The target is a transcriptional regulator.

Target sequence: MDVFEAVAEPSRRILLDALAGGEWTAGDLVATLPGLTQPTVSRHLRVLRDVGLVDVRPDAQRRIYALRAHGLAEIDQWIDPYRHFWNDHLDALERHLARTQTRHDIKDAE

Starting nanobody, numbered sequentially along the chain: QVQLVESGGGLVQVGGSLRLSCVVSGSFDGVGLLGWYRQAPGKRREMVADINPGGSALYAGSVKGRFTISRDNAKKTSYLQMNNVKPEDTGVYYCRLIYKEIYWGQGTQVTVSS

Modelled complex:
């Protein structure tokens, strides 16, 4: 499984969004995200770790999950030429608020 | 449908305090990751604080020790207590909720004057 396949799953994108703000334990993530069971969260975190999007470290008796800064480099490099094309057509909409091309929805980052 | 409404923004002097509130309405059961983000003119929107339903909180380094996020799950409300504010805290503060989807409020302006 590559990084593109890993981010295609909606539950994994939600986990990445939670981790974009900071570090959490698996239990914190389960408690935060409705509809996800602990086995499901653990499976998703393992996939995200295996493709290099998430790191885990021990902290006392806990395991702490964090976004891995370089894990998205392949997606960023792939999307870059499309971002320039897209920005040329969407300059009037560069206030990237609602639905247009947030950084997380295959949208541009400027 | 879930809607987020911020309040409590305004003008505050350097070193002062301000409390922001975010009320979540609609199909929301009080579970989910509540947070505050901010955007200064010409800058990217940045994380300020997140809080999970159990009360565990994370803070940006620039506000740690000065700001406190809290939540009242029964009232479906998140609070941001801003103490010892600095000029760099000026910006539009957005409430954010991760609950099956990501929801954003409309924002409330905070202006720190010297």
């Amino acid at each position: 499984m590559d990084v593109f396949e890993a981010v295609a799953e909606p539950s994994r994108r939600i986990l990445l969004d939670a981790l974009a703000g900071g570090e959490w334990t698996a239990g914190d993530l389960v408690a935060t995200l409705p509809g996800l069971t602990q086995p499901t969260v653990s499976r998703h975190l393992r996939v995200l770790r295996d493709v290099g999007l998430v790191d885990v470290r021990p902290d006392a008796q806990r395991r702490i999950y964090a976004l891995r800064a370089h894990g998205l480099a392949e997606i960023d490099q792939w999307i870059d030429p499309y971002r320039h094309f897209w920005n040329d057509h969407l300059d009037a909409l560069e206030r990237h608020l609602a639905r247009t091309q947030t950084r997380h929805d295959i949208k541009d980052a400027e | 449908q879930v809607q987020l409404v911020e309040s409590g923004g305004g003008l505050v002097q350097v070193g002062g305090s301000l409390r922001l509130s975010c009320v979540v309405s609609g199909s929301f059961d009080g579970v989910g990751l509540l947070g505050w983000y901010r955007q200064a003119p010409g800058k990217r929107r940045e994380m300020v604080a997140d809080i999970n339903p159990g009360g565990s909180a994370l803070y940006a380094g620039s506000v740690k020790g000065r700001f406190t996020i809290s939540r009242d799950n029964a009232k479906k409300t998140s609070y941001l207590q801003m103490n010892n504010v600095k000029p760099e805290d000026t910006g539009v503060y957005y409430c954010r909720l991760i609950y099956k989807e990501i929801y954003w409020g409309q924002g409330t302006q905070v202006t720190v004057s010297s």

Structures and outcomes alike are computed, so a prediction rather than an experiment settles each round.

## Round 1: I98V

I98V removes one carbon from a side chain in the binder's CDR3 loop. The starting design has no reliable placement on the target, so what I98 touches is unknown. The variant comes out behind in the prediction. It cannot be placed reliably either, which leaves no contacts to explain the result.

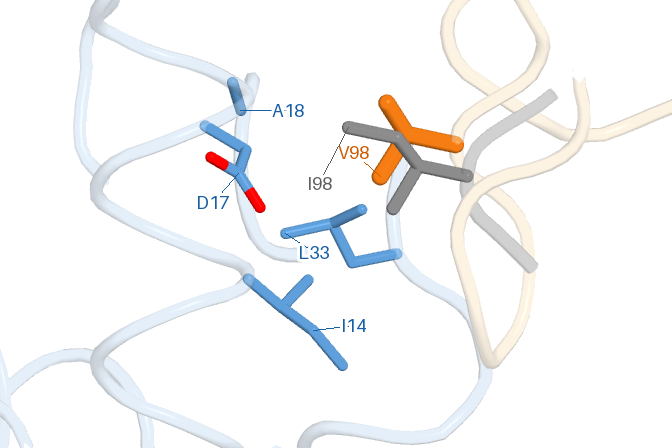
I98V with target I14, D17, A18 and L33, showing the old side chain in gray, the new one in orange and the target residues in blue. Here and below, any dashes link polar atoms that lie close in one sampled model; the text goes by what most predictions agree on, which may be fewer bonds.

## Round 2: G32F/L33F

Back on the starting design, G32F/L33F puts two aromatic rings side by side in CDR1, replacing residues with no known partners. The pair is predicted to weaken binding. How the proteins meet is still uncertain, and neither mutation can be blamed alone.

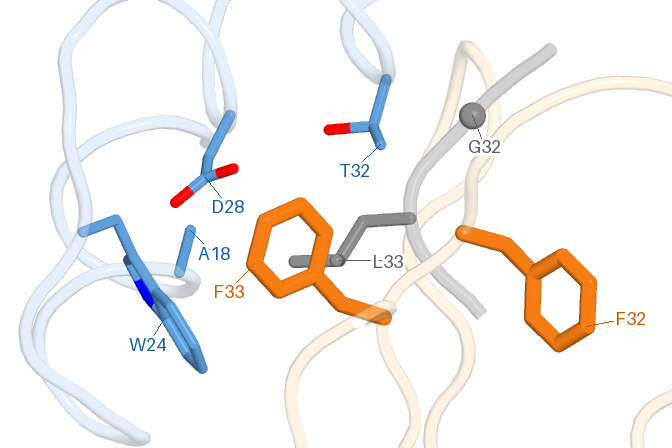
G32F/L33F with target A18, W24, D28 and T32.

## Round 3: N52H/Y99F

N52H/Y99F trades an amide for an imidazole ring in CDR2 and removes a hydroxyl in CDR3, again at positions without established contacts. This design falls behind the start in the prediction. No dependable arrangement emerges to show why.

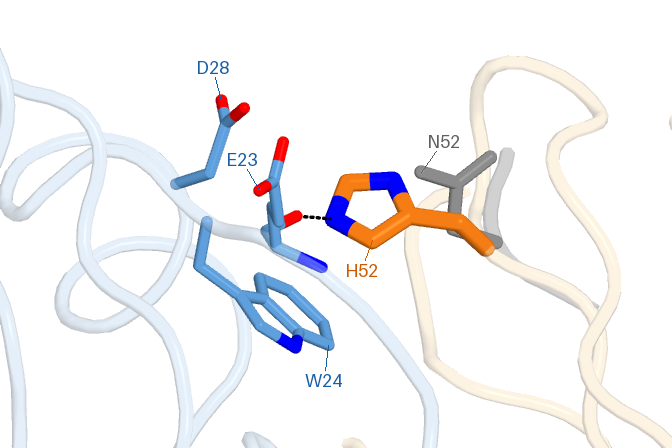
N52H with target E23, W24 and D28, with the old binder laid onto the new pose.

## Round 4: L33Y

L33Y replaces the binder's CDR1 leucine, whose partners are unresolved, with a larger, more polar aromatic residue. The mutation is predicted to diminish binding. The extra bulk may be unwelcome, but the modelled complex is too uncertain to confirm that.

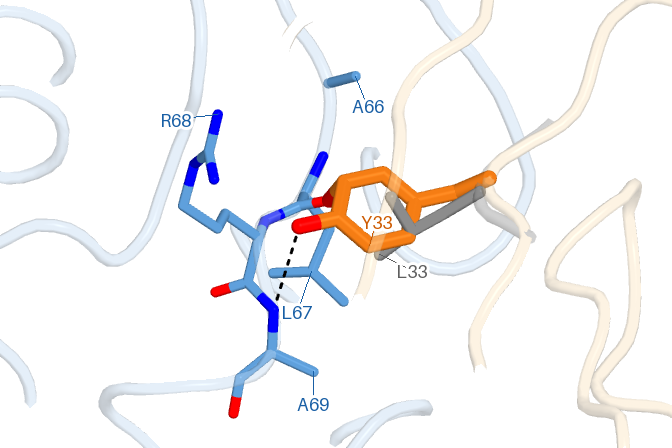
L33Y with target A66, L67, R68 and A69, with the old binder overlaid on the new pose.

## Round 5: L33F/L58A

L33F/L58A enlarges that same leucine and shortens another, in CDR2, whose contacts are also unknown. The variant comes out about level with the start, which remains the best design so far.

This time, though, the binder has a credible position. Its F33 rests against target A18, W24, D28, L29 and T32, while its A58 grazes target G21 and G22. A better-defined complex does not necessarily mean stronger predicted binding.

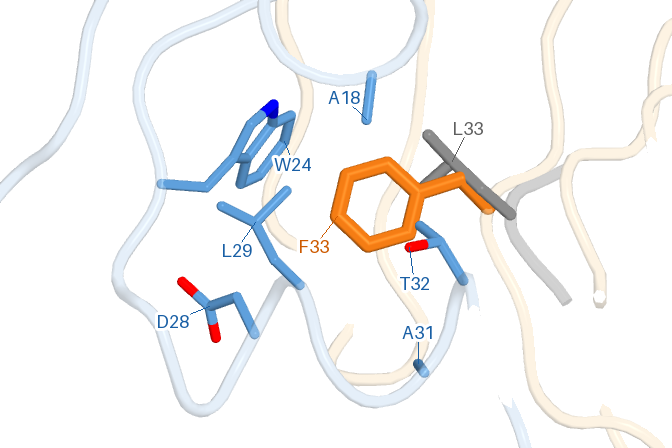
L33F with target A18, W24, D28, L29, A31 and T32.

## Round 6: N52R

N52R puts a long, positively charged side chain in place of the starting design's CDR2 asparagine, which has no assigned partner. The prediction puts it behind. Without a trustworthy structure, the effects of size and charge cannot be told apart.

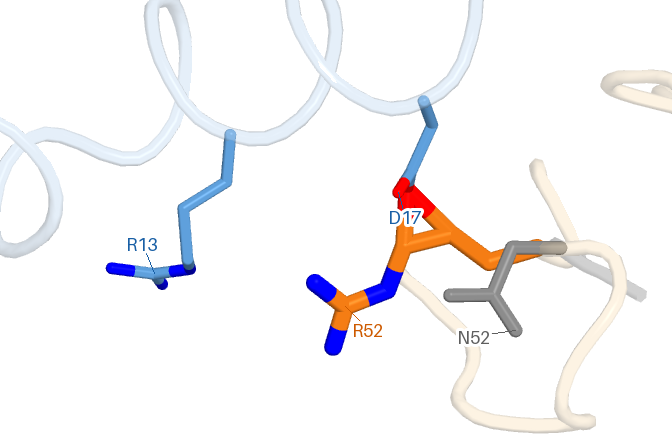
N52R with target R13 and D17, with the old binder superimposed on the new pose.

## Round 7: K100G

K100G removes the whole side chain from a CDR3 lysine with no known contacts. It is predicted to boost binding greatly, and the variant becomes the best design so far.

The binder now has a well-defined position, with its G100 making a backbone-to-backbone hydrogen bond to target T32. Glycine can adopt conformations that other residues find costly, and it allows a close approach between chains. Either could favor this bond, and losing the lysine's charge may also help.

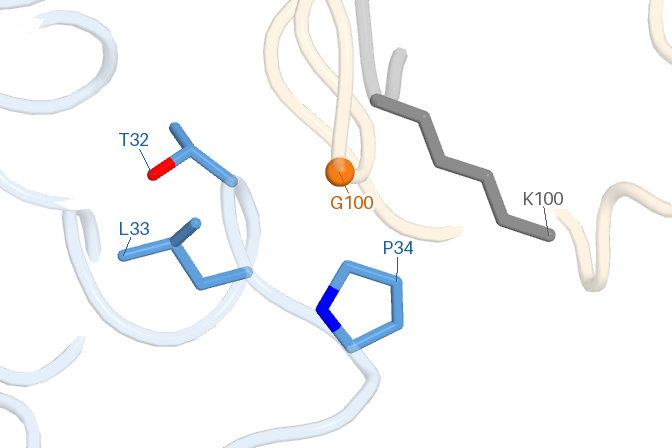
K100G with target T32, L33 and P34.

## Round 8: L58I/I102V

With K100G carried forward, L58I/I102V makes two conservative swaps. Binder L58 lies against target G22 and W24, and binder I102, in CDR3, against the target's helical residues I14 and D17. The pair comes out ahead in the prediction, and both mutations are kept.

I58 has the same partners as the leucine, while V102 keeps target D17 and gives up I14. Subtly different shapes may let the loops sit more comfortably, but the contacts offer no clear explanation, and neither mutation can take the credit alone.

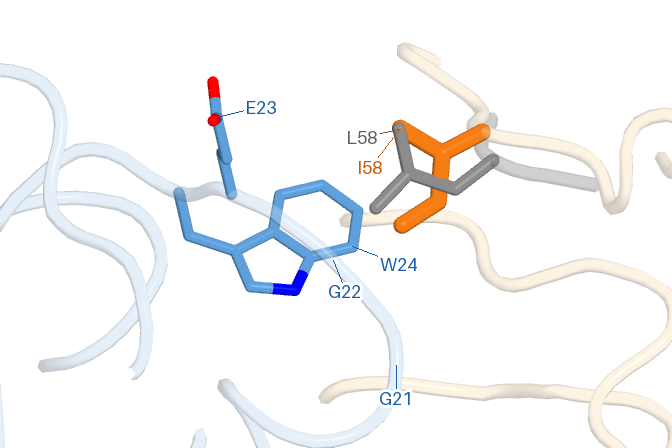
L58I with target G21, G22, E23 and W24.

## Round 9: I98P

I98P changes a CDR3 residue that, in the best design so far, nestles against target D17, A18 and T32. Predicted binding weakens sharply, and the binder no longer has a reliable position. Proline lacks isoleucine's reach and restricts the backbone, so it probably sacrifices packing and may distort the loop that carries G100.

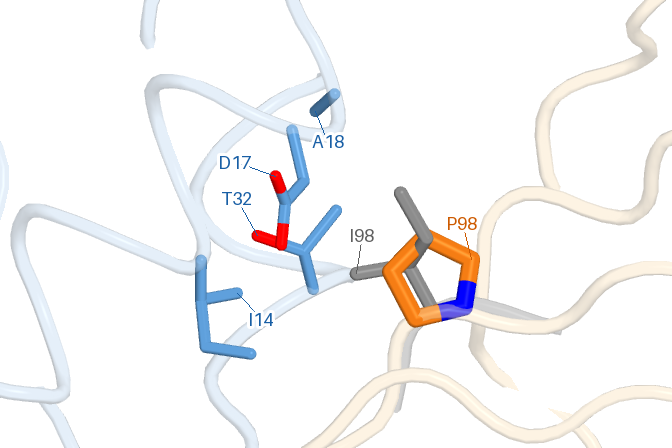
I98P with target I14, D17, A18 and T32, with the variant laid onto the earlier design's pose.

## Round 10: L33W/S56T

L33W/S56T enlarges two binder residues: L33, which sits against target A18, W24 and T32, and S56 in CDR2, which only brushes W24. The variant comes out far behind in the prediction, with no dependable binding arrangement.

Tryptophan may be too big for the space leucine fills. That would fit the lack of gains from other aromatic residues here, although a role for S56T cannot be excluded.

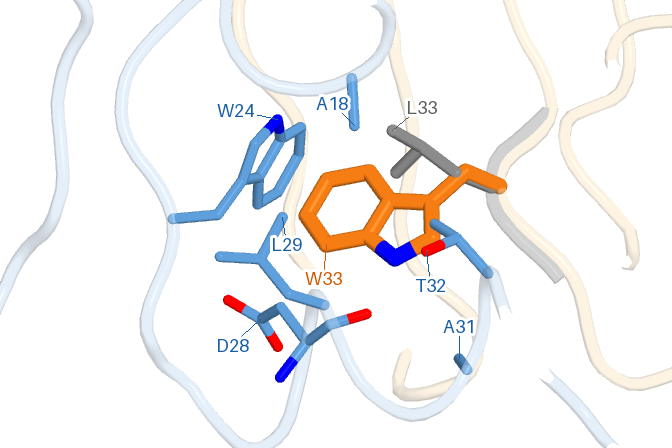
L33W with target A18, W24, D28, L29, A31 and T32, with the variant overlaid on the earlier design's pose.

## Round 11: D50F/Y99F

D50F/Y99F makes two binder side chains less polar. D50, in CDR2, touches target W24, and Y99 leans on target P34. Together the mutations are predicted to diminish binding severely, and the binder's placement becomes uncertain.

A phenyl ring might crowd target W24 where the short aspartate fits. However, Y99F also appears in the setback of round 3 and is not tested alone, so the missing hydroxyl could matter too.

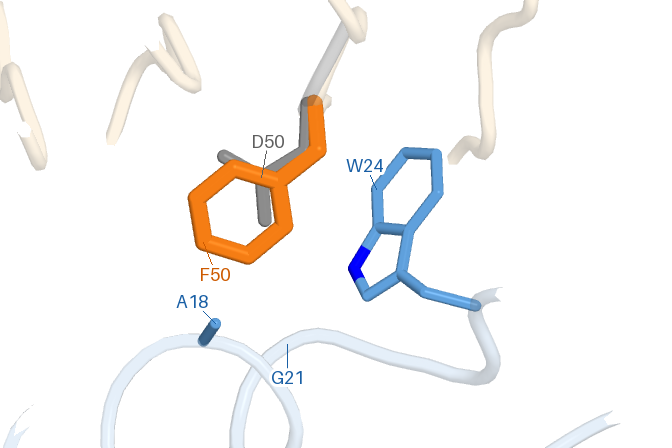
D50F with target A18, G21 and W24, with the variant superimposed on the earlier design's pose.

## Round 12: S56G/I58T

S56G/I58T trims two CDR2 residues, with S56 lightly touching target W24 and I58 resting on G22 and W24. Predicted binding is essentially unchanged, and the pair is not adopted. G56 and T58 keep those same contacts, which suggests that this part of the interface tolerates smaller side chains and some added polarity.

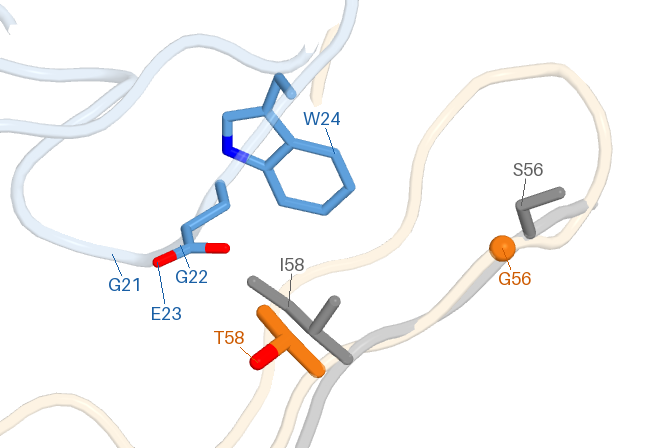
S56G/I58T with target G21, G22, E23 and W24.

## Round 13: Y99T

Y99T replaces the binder ring that lies against target P34 with a short, branched side chain. The mutation is predicted to weaken binding.

T99 makes only glancing contact with target A31, T32 and P34, and binder N52 loses its packing against target D28. Aromatic faces pair well with proline rings, and threonine probably offers too little surface to do the same job.

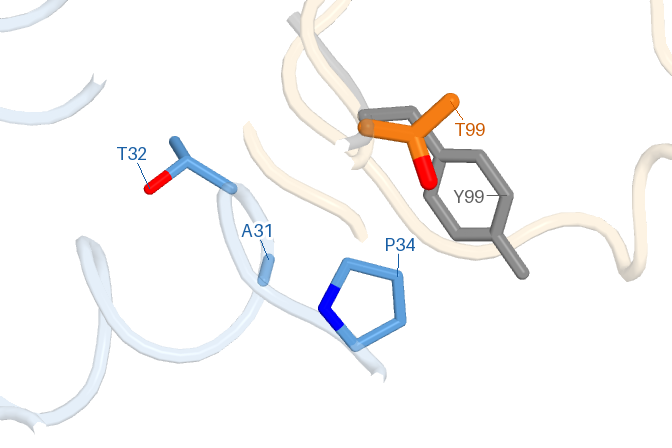
Y99T with target A31, T32 and P34.

## Round 14: N52A

N52A shortens a CDR2 residue that touches target W24 and D28 and forms a hydrogen bond with D28. The change is predicted to strengthen binding, and it joins the best design so far.

A52 gives up the hydrogen bond but still meets both residues. Meanwhile, binder G32 in CDR1 gains a backbone-to-backbone hydrogen bond with target A31. The smaller side chain may let the neighboring loop settle closer. This fits the setbacks with larger histidine and arginine, though both were tried on the starting design, and histidine came with a second mutation.

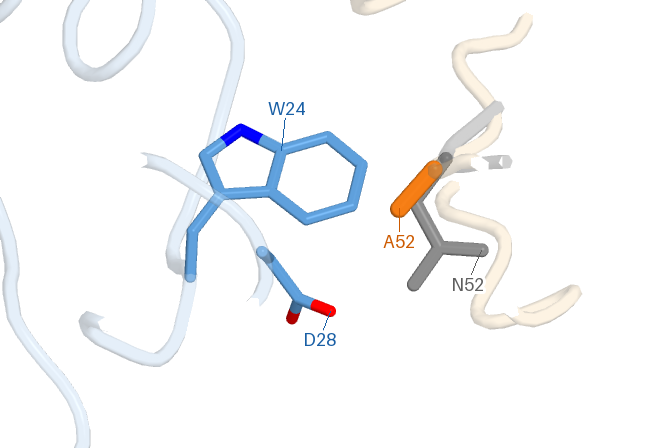
N52A with target W24 and D28.

## Round 15: Y99K

Y99K swaps the binder tyrosine on target P34 for a flexible, positively charged chain. This variant lands far behind in the prediction.

K99 still reaches P34, but the bond between binder G32 and target A31 disappears, as does the contact between binder A52 and target W24. As with threonine, the damage extends beyond CDR3, suggesting that the tyrosine helps hold the whole binder at a favorable angle.

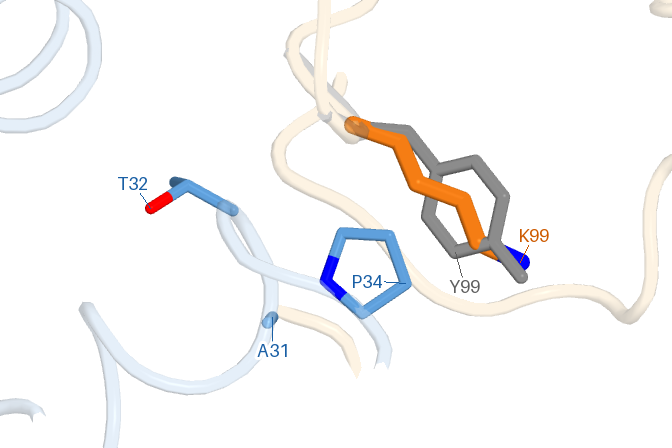
Y99K with target A31, T32 and P34.

## Round 16: I58F

I58F introduces an aromatic ring where the binder's isoleucine meets target G22 and W24. The prediction is roughly a tie, so isoleucine stays. F58 keeps both partners and adds target E23. This target loop seems to have room for a larger group without rewarding it.

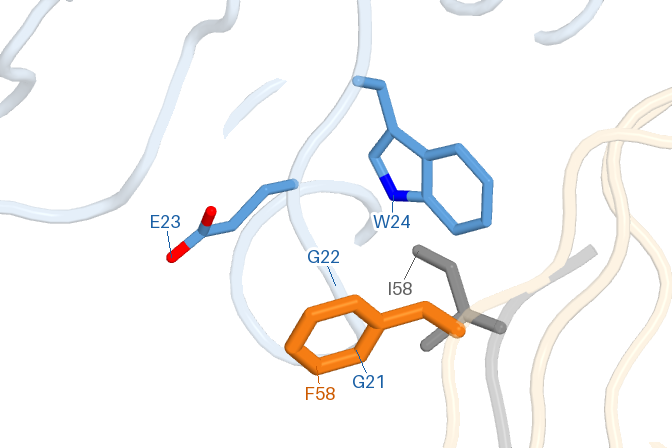
I58F with target G21, G22, E23 and W24.

## What this target wants

The best design overall is the one from round 14, carrying N52A/L58I/K100G/I102V. It comes out far ahead of the start in the prediction and has a confidently modelled interface.

Final sequence: QVQLVESGGGLVQVGGSLRLSCVVSGSFDGVGLLGWYRQAPGKRREMVADIAPGGSAIYAGSVKGRFTISRDNAKKTSYLQMNNVKPEDTGVYYCRLIYGEVYWGQGTQVTVSS

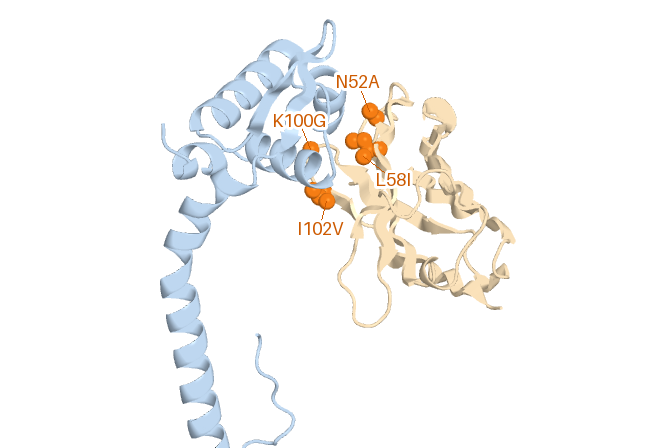
The whole final complex, with the target in pale blue, the binder in pale orange and the side chains that differ from the start as orange spheres.

The predictions favor a binder that brings its backbone close to target A31 and T32. Binder G32 and G100 supply the hydrogen bonds there, and both gains traceable to a single mutation come from removing side-chain atoms: glycine at 100 and alanine at 52.

Around those bonds, the favored packing comes from medium-sized aliphatic residues and a tyrosine. Binder L33 covers target A18, W24 and T32, while binder I98 covers target D17, A18 and T32, and fares worse as valine or proline. Binder Y99 sits on target P34, where neither threonine nor lysine can stand in for it.

Target W24 is a hub, also met by binder D50, A52 and I58. Of these, position 58 appears forgiving about size and shape. Binder V31 and P53 on target A31, framework residue M47 on target G21, and binder V102 on target D17 complete the interface.

The predictions argue against proline at binder position 98, a long charged side chain at 52, 99 or 100, and, less certainly, aromatic bulk at 33 or 50. On this surface, they favor a close fit over a larger side chain.